# Reading an antibody interface on a Thiomonas protein

The surface covered by this antibody Fv had two main parts: a loop rich in leucine and proline, and a helix near the C-terminus that mixed hydrophobic and polar side chains. It belonged to a putative bacteriophage-related protein from an unclassified Thiomonas. All structures and binding effects described here were predicted by computation, and none was measured.

Target sequence: MQHQTAHTDPRALLRKSQIIGGAGQQPLLPIKNTTFYALIQAGKFPAPKKIGRSSFWPAAEVFAAIEKLTAEG

Starting Fv: VH: QVQLQQPGAELVRPGASVKLSCKASGYTFLSTLYNWFKQRPDQGLEWIGRILLLSGSVHYNQKFKDKAILTVDRSSSTAYMQLSSLTSEDSAVYYCTRTYYNIDRKHLTDYWGQGTSVTVSS VL: DVVMTQTPLSLPVSLGDQASISCRSSQTLLDDDGKNYLHWYLQKPGQSPKLLIYKASNRASGVPDRFSGSGSGTDFTLKISRVEAEDLGVYFCSQNLNSTVTFGGGTKLEIK

Modelled complex:
């Protein structure tokens, strides 16, 4: 059984490793770290929300970004 | 490494429907796009459409909008294409392919299944 | 729709010859990022297509350097410097710039 529930809940807050992989996490979007930040810089992926010293992304915004990225071209 | 598993052949009658499957071996990212292509010996390759594993969003070639229905099953990482009202014109090899977002290549198809040969005969 | 036109449709060669295949698109394939979204595939007999060249001139992994691609905008060329037996098959150009995918009609590389 794959543990995809947290990655598919639009109300979840996601860490970078849950988005692009790392620390044994299955990625939603398998891109390199440099590509991830290039997309953020270009406005094609949402900027993180800061909670203390940690960066998070609302899952709904991540899913909408993936939808838009995969619809382009 | 990832392979796409397609049944080798389907023999069907005119007027029937068929549902073709495309199962990825190994795990598959939710950002994966599956594409479907039709190849007849004398007509080259035609793109039918693509579907996003994450949401099931589909983009069809208008030529195939009334012929094909694309679906996915996230839990099994399997894409499906249902072809309806089959005629001899639908006899072809149908390929599924897989890609995911790549800023350098956009949605370039680079992993092809082996294809399913659909034969429509009475 | 973007129409892709390949010439020639059949290209008979002797082993060791150079081969050149042309692909023209009805619309520019040059994107705002300065890259051409034109790709080449080889389909050997009985096999599915395999990516050969992407973005006009980049060889896919494992593709020998006797294959080269060139061109920009609407006119593109695939060259094989010395044809080998494993190079025989049908070559397709393809575009994926504008949310659709279209292919050229193919060029069959075959022995004279």
């Amino acid at each position: 059984m794959q543990h995809q529930t947290a990655h598919t809940d639009p109300r979840a807050l996601l860490r970078k490793s849950q988005i692009i992989g790392g620390a044994g996490q299955q990625p939603l979007l398998p891109i390199k770290n440099t590509t991830f930040y290039a997309l953020i810089q270009a406005g094609k992926f949402p900027a993180p929300k800061k909670i203390g010293r940690s960066s998070f992304w609302p899952a709904a915004e991540v899913f909408a970004a993936i939808e838009k990225l995969t619809a382009e071209g | 490494q990832v392979q796409l598993q397609q049944p080798g052949a389907e023999l069907v009658r005119p007027g029937a429907s068929v549902k073709l499957s495309c199962k990825a071996s190994g795990y598959t990212f939710l950002s994966t796009l599956y594409n479907w292509f039709k190849q007849r010996p004398d007509q080259g390759l035609e793109w039918i459409g693509r579907i996003l594993l994450l949401s099931g969003s589909v983009h069809y070639n208008q030529k195939f909008k009334d012929k094909a229905i694309l679906t996915v099953d996230r839990s099994s990482s399997t894409a499906y294409m249902q072809l309806s009202s089959l005629t001899s014109e639908d006899s072809a090899v149908y390929y599924c392919t897989r890609t995911y977002y790549n800023i350098d290549r956009k949605h370039l198809t680079d992993y092809w299944g082996q294809g399913t040969s659909v034969t429509v005969s009475s | 729709d973007v129409v892709m036109t390949q010439t020639p449709l059949s290209l008979p060669v002797s082993l060791g010859d150079q081969a050149s295949i042309s692909c023209r698109s009805s619309q520019t394939l040059l994107d705002d990022d300065g890259k051409n979204y034109l790709h080449w595939y080889l389909q050997k007999p009985g096999q599915s297509p395999k990516l050969l060249i992407y973005k006009a001139s980049n060889r896919a992994s494992g593709v020998p350097d006797r294959f080269s691609g060139s061109g920009s905008g609407t006119d593109f060329t695939l060259k094989i410097s010395r044809v080998e037996a494993e190079d025989l098959g049908v070559y397709f150009c393809s575009q994926n710039l504008n949310s659709t995918v279209t292919f050229g009609g193919g060029t069959k590389l075959e022995i004279k």

With residues numbered sequentially along each chain, the starting CDR-H1 lay along the target's loop from Gln26 to Pro30. CDR-H2 met the target's helix at Phe63, Ile66, Glu67 and Thr70, and CDR-H3 reached both loop and helix. Each step applied one or more swaps to the best design so far, called the incumbent.

## CDR-H3 and the rim of the interface

In the first step, light-chain S99G was predicted to bind about as well as the start. The serine had only grazed the target's Gly73, and glycine made no lasting contact, so there was probably little to lose. The swap was not kept.

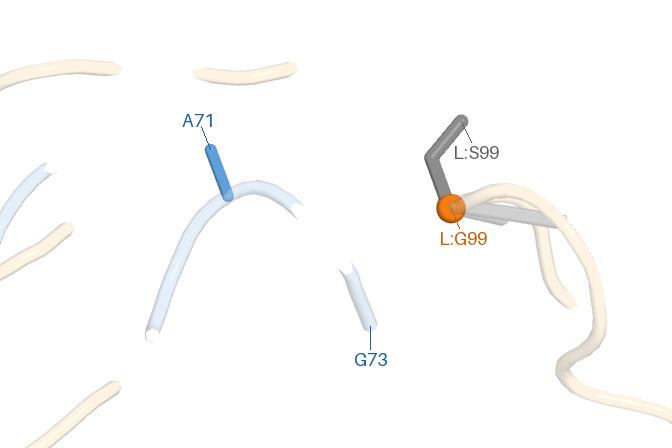
Light-chain S99G is shown near the target's Ala71 and Gly73, with the old side chain in gray, the new one in orange and target residues in blue. The close-ups each come from a single predicted structure, whose polar contacts are dashed; the text goes by what most predictions agree on, which may be fewer bonds.

Heavy-chain Y101V also left predicted binding about level. The tyrosine had rested against the target's Ile31 and Leu69, whereas valine met Gly73 in a shifted pose. Heavy-chain Ile103 took over the contact with Leu69, and heavy-chain Asp104 reached the target's Ile31 and the backbone of Lys32. These neighbors may have compensated for the missing ring. The incumbent stayed.

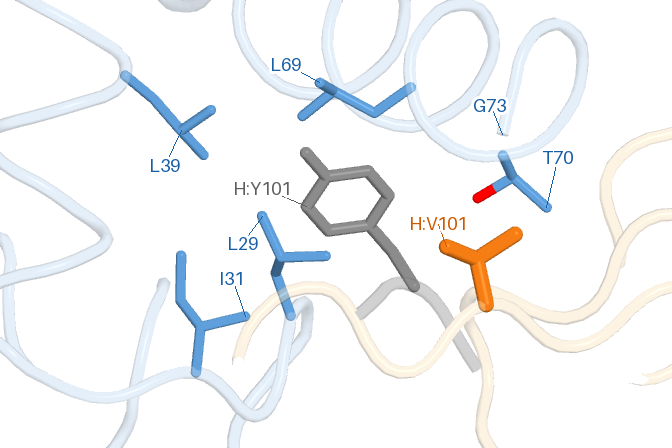
Heavy-chain Y101V is shown with target residues including Ile31, Leu69 and Gly73.

With heavy-chain T28N, the prediction was essentially unchanged, and threonine remained. Neither side chain held on to the target. A hydrogen bond appeared elsewhere, between light-chain Ser99 and the backbone of the target's Ala71, without evident benefit.

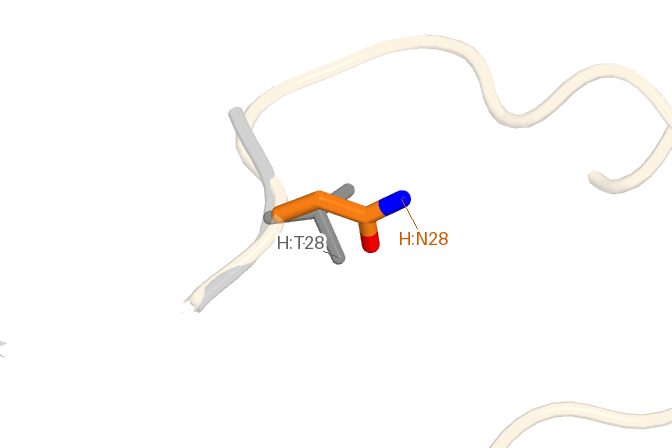
Heavy-chain T28N is shown with no target residue close enough to draw.

Heavy-chain H107R was predicted to bind neither better nor worse and was set aside. Histidine had touched the target's Thr70 and hydrogen-bonded to the backbone of Leu69 and Thr70, while arginine found no stable partner. Those bonds apparently added little, as can happen when they merely replace bonds to water.

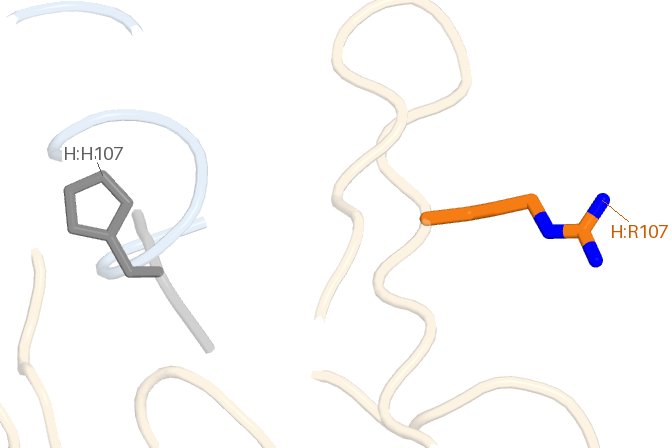
Heavy-chain H107R is shown with the old binder laid onto the new pose and no target residue near enough to draw.

Heavy-chain Y101L was predicted to bind worse and was dropped. The tyrosine had contacted the target's Ile31 and Leu69, but the leucine variant could not be placed reliably. Since the smaller valine had been tolerated, loss of the ring alone could not explain this result.

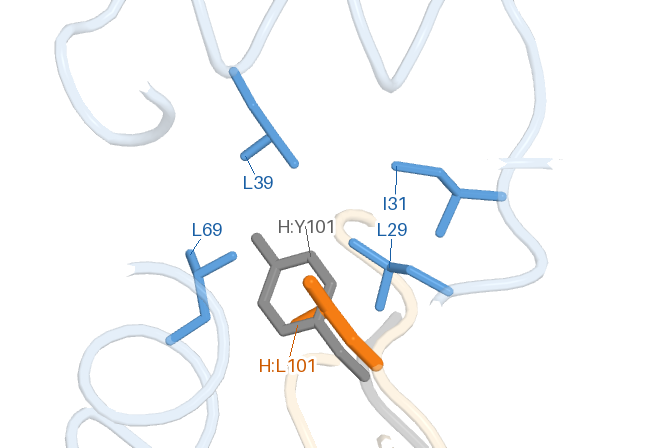
Heavy-chain Y101L is shown beside the target's Leu29, Ile31, Leu39 and Leu69.

## The helix around the target's Thr70

Heavy-chain L33H was predicted to bind better and became the incumbent. Leucine had simply leaned on the target's Thr70. Histidine lay against Glu67, Thr70 and Ala71, hydrogen-bonding to Thr70 and the backbone of Ala71. A ring able both to pack and to form hydrogen bonds probably suited this partly polar stretch. The pose also shifted: heavy-chain Asp104 engaged the target's Ile31 and Lys32, and heavy-chain Tyr101 left the target's Leu69.

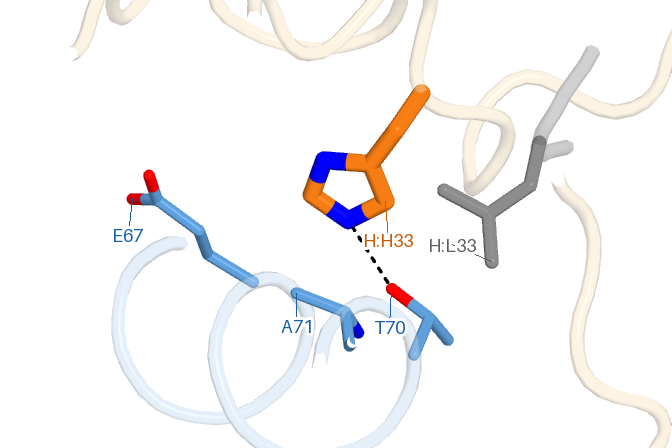
Heavy-chain L33H is shown with the target's Glu67, Thr70 and Ala71.

Heavy-chain H33N + L52F + I103V, together with light-chain V101T, was predicted to bind far worse and was discarded. In the incumbent, heavy-chain His33 had bonded to the target's helix, Leu52 had touched its Glu67, and Ile103 had nestled among its Leu29, Ile31 and Leu69. Light-chain Val101 had made no regular contact. The variant gave no trustworthy pose, and no single swap could be blamed.

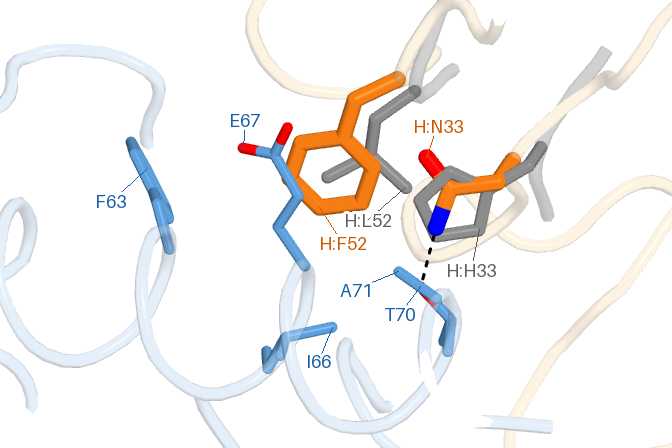
Heavy-chain H33N + L52F is shown with the target's Phe63, Ile66, Glu67, Thr70 and Ala71.

## The end of the helix and the C-terminus

Light-chain K55Q made predicted binding far worse, so lysine stayed. It had lain against the target's terminal Gly73, and the glutamine variant had no dependable pose. The positive charge may have complemented the acidic end of the target, which included Glu72, although the incumbent showed no salt bridge there.

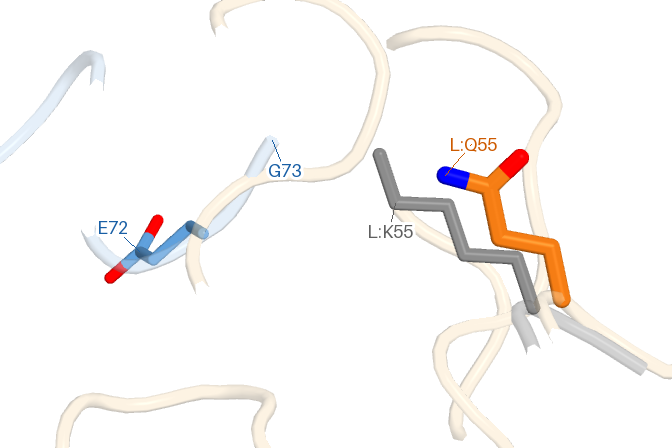
Light-chain K55Q is shown near the target's Glu72 and Gly73, with the variant laid onto the earlier design's pose.

Reversing the charge with light-chain K55E was likewise predicted to bind far worse and was rejected. Again, no reliable pose replaced the one in which lysine met the target's Gly73. The losses with both neutral and acidic side chains suggested that removing lysine was costly even without added repulsion.

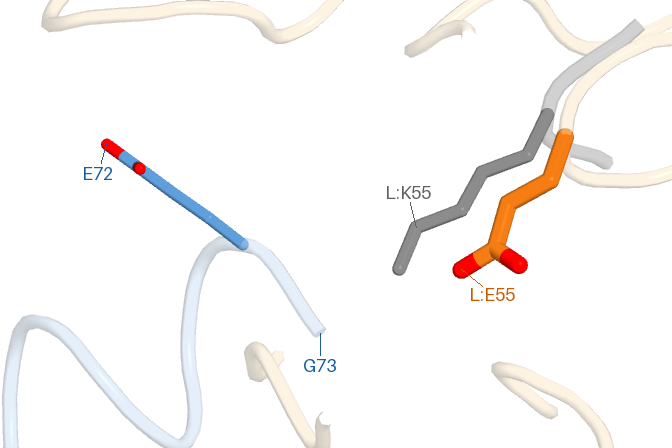
Light-chain K55E is shown by the target's Glu72 and Gly73, with the variant laid onto the earlier design's pose.

For heavy-chain Y101E, the prediction was far worse, and the incumbent stood. Tyrosine by now rested on the target's Thr70, while the glutamate variant could not be positioned with confidence. A carboxylate may have been poorly suited to the neighborhood of the target's hydrophobic Leu69 and acidic Glu72.

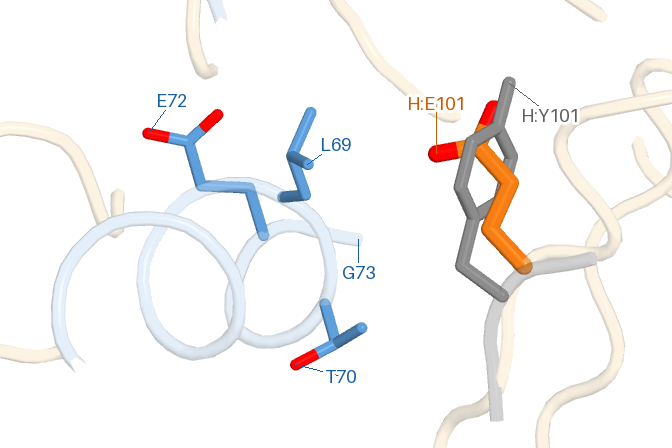
Heavy-chain Y101E is shown with the target's Leu69, Thr70, Glu72 and Gly73.

## CDR-H2 and the face of the helix

Heavy-chain L52F on its own was predicted to bind far better and was carried forward. Leucine had touched the target's Glu67, and phenylalanine reached Ile66 as well, plausibly covering more nonpolar surface with its broad ring. Heavy-chain Ser31 traded a hydrogen bond with the target's Thr70 for one to the backbone of Leu28, while heavy-chain Leu54 let go of the target's Ile66. The earlier combination containing L52F had therefore probably suffered from its other swaps, or from their interplay with this one.

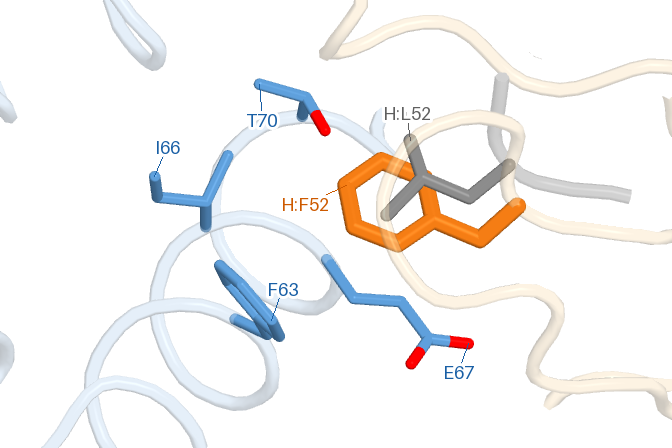
Heavy-chain L52F is shown against the target's Phe63, Ile66, Glu67 and Thr70.

Heavy-chain T32V + S57R + Y101F + D110M was predicted to bind better and took over as the incumbent. Heavy-chain Arg57 replaced serine's hydrogen bond to the target's Glu67 with a salt bridge. Heavy-chain Phe101 kept tyrosine's contact with the target's Thr70, added a hydrogen bond between their backbones and reached Gly73. Heavy-chain positions 32 and 110 had no persistent contact before or after. Elsewhere, heavy-chain Phe29 gained the target's Leu28, and heavy-chain Tyr100 settled against Thr70 as His33 eased off it. The salt bridge was a plausible contributor, but no swap was tested alone.

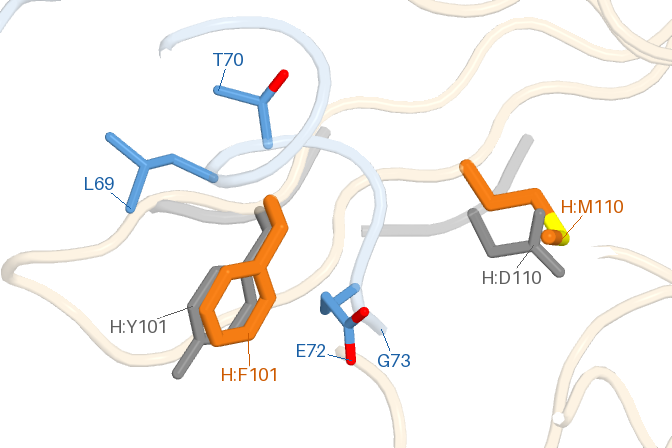
Heavy-chain Y101F + D110M is shown with the target's Leu69, Thr70, Glu72 and Gly73.

Heavy-chain L54Y was predicted to bind far worse and was not adopted. Leucine had fitted against the target's Leu28 and Phe63, linking loop and helix, whereas tyrosine yielded no convincing pose. This hydrophobic junction may have lacked room for a longer, rigid side chain with a polar tip.

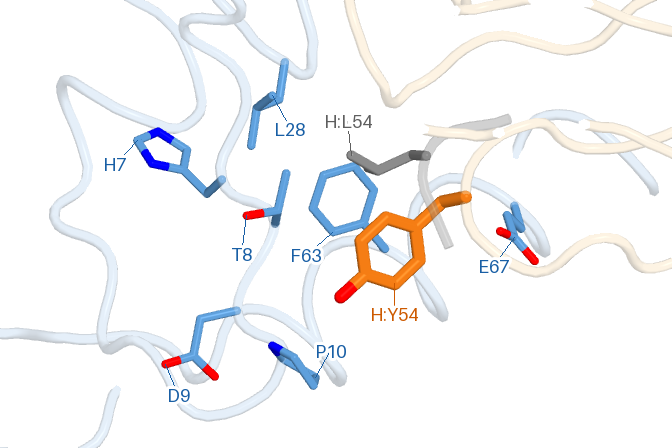
Heavy-chain L54Y is shown among target residues including Thr8, Leu28 and Phe63.

Heavy-chain S55R + Y100Q with light-chain D33F + Y37T gave worse predicted binding, leaving the incumbent in place. Heavy-chain Arg55 kept serine's contact with the target's Phe63, adding Ala64 and a salt bridge to Glu67. Light-chain Phe33 newly touched the target's Lys68, light-chain Lys55 paired with its Glu72, and light-chain position 37 remained unengaged. However, heavy-chain Gln100 lost tyrosine's contact with the target's Thr70, and heavy-chain Phe101 lost its packing and backbone bond there. Loosening CDR-H3 may have outweighed the new salt bridges, though the swaps were not separated.

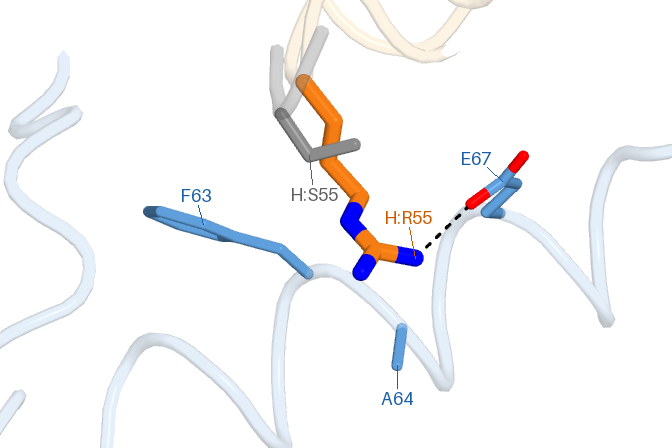
Heavy-chain S55R is shown with the target's Phe63, Ala64 and Glu67.

## The patch around the target's Ile31

With heavy-chain I103T, the design was predicted to bind far worse, and isoleucine was retained. It had sat among the target's Leu29, Ile31 and Leu69, while threonine touched only Pro30. Both side chains branch at the beta carbon, so the loss probably reflected threonine's smaller size and its hydroxyl, a poor match for an aliphatic cluster.

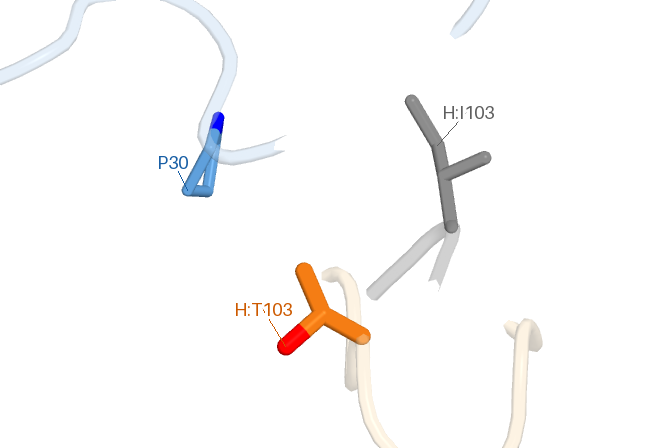
Heavy-chain I103T is shown by the target's Pro30, with the old binder laid onto the new pose.

Heavy-chain S31N + Y100M + I103Y + D104G was predicted to bind far worse and went no further. The serine had bonded to the backbone of the target's Leu28, the tyrosine had touched Thr70, and the isoleucine had occupied the aliphatic cluster. The aspartate had hydrogen-bonded to the target's Thr35 and Lys32 backbone. Crowding of the cluster or loss of those bonds could have contributed, but without a reliable pose the cause remained open.

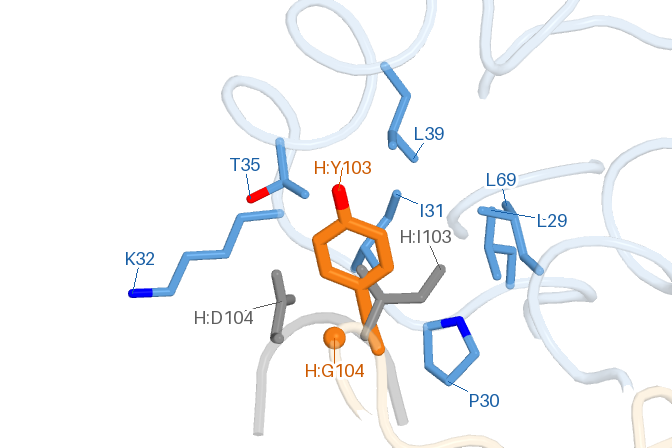
Heavy-chain I103Y + D104G is shown with target residues including Leu29, Ile31, Lys32, Thr35 and Leu69.

Predicted binding for heavy-chain Y27A + S55P + Y100H + D104E was far worse, so these swaps were left behind. Glutamate preserved aspartate's hydrogen bonds, proline still met the target's Phe63, and heavy-chain position 27 had no steady partner in either design. Histidine, however, lacked tyrosine's contact with the target's Thr70. The pose shifted, separating heavy-chain Phe29 and Ser31 from the target's Leu28 and breaking the bond from heavy-chain His33 to the Glu67 backbone. New contacts with the target's Gln26, Ala71 and Glu72 apparently did not compensate.

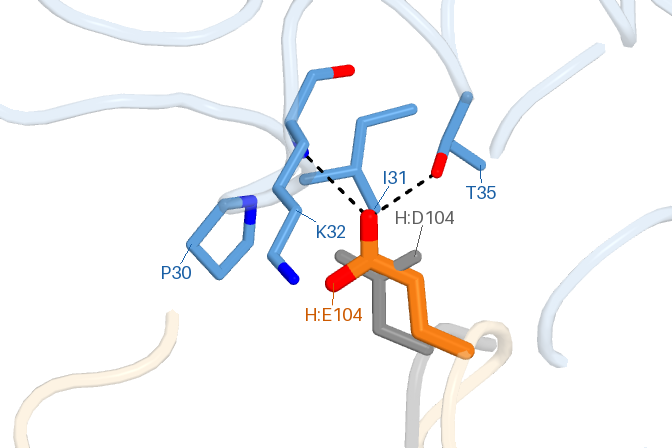
Heavy-chain D104E is shown with the target's Pro30, Ile31, Lys32 and Thr35.

## Where CDR-H1 meets the helix

Heavy-chain H33N + H107R + T109S with light-chain Y37A was predicted to bind far worse, and the incumbent held. Heavy-chain His33 had lain against the target's Glu67 and Ala71, bonding to Thr70 and the Glu67 backbone. Asparagine managed only a bond to the Thr70 backbone. The other swapped positions had no lasting contacts before or after. As the pose moved, heavy-chain Phe52 lost the target's Ile66, and heavy-chain Phe29 and Ser31 lost its Leu28. H33N was the natural suspect, but it was never tested alone.

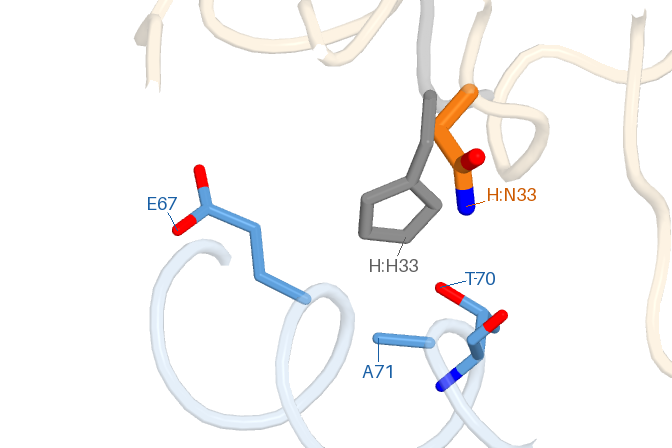
Heavy-chain H33N is shown with the target's Glu67, Thr70 and Ala71.

## The interface as a whole

The best design carried heavy-chain T32V + L33H + L52F + S57R + Y101F + D110M and an unchanged light chain. It was predicted to bind far better than the start, with a confidently modelled interface.

Final Fv: VH: QVQLQQPGAELVRPGASVKLSCKASGYTFLSVHYNWFKQRPDQGLEWIGRIFLLSGRVHYNQKFKDKAILTVDRSSSTAYMQLSSLTSEDSAVYYCTRTYFNIDRKHLTMYWGQGTSVTVSS VL: DVVMTQTPLSLPVSLGDQASISCRSSQTLLDDDGKNYLHWYLQKPGQSPKLLIYKASNRASGVPDRFSGSGSGTDFTLKISRVEAEDLGVYFCSQNLNSTVTFGGGTKLEIK

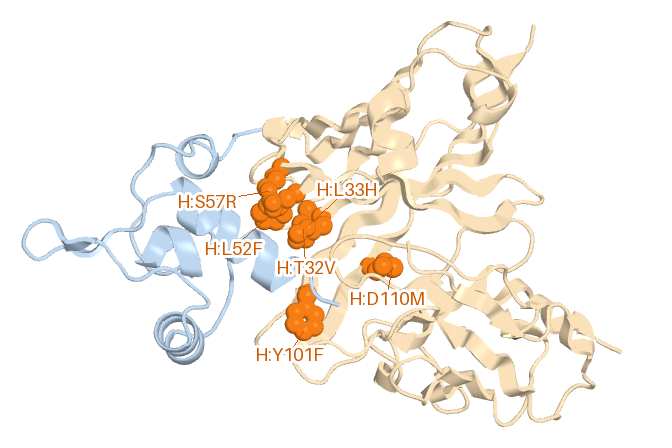
The final complex is shown with the target in pale blue, the binder in pale orange and side chains that differ from the start as orange spheres.

Along the target's helix, the predictions favored histidine at heavy-chain 33, hydrogen-bonding to Thr70, and phenylalanine at heavy-chain 52, covering Ile66 and Glu67. Each was supported by a single swap. Arginine at heavy-chain 57, paired with the target's Glu67, and phenylalanine at heavy-chain 101, against its Thr70, were supported only as part of a group.

Where loop met helix, the predictions favored aliphatic side chains: leucine at heavy-chain 54 against the target's Leu28 and Phe63, and isoleucine at heavy-chain 103 among its Leu29, Ile31 and Leu69. Beside the target's C-terminus, they favored lysine at light-chain 55. The hydrogen bonds of heavy-chain Ser31 and Asp104 and the packing of heavy-chain Tyr100 also seemed worth preserving, on less direct evidence.

The swaps to avoid, according to the predictions, were tyrosine at heavy-chain 54, threonine at heavy-chain 103, leucine or glutamate at heavy-chain 101, and glutamine or glutamate at light-chain 55. Extra salt bridges were not favored when they came with a looser hold on the target's Leu28 and Thr70.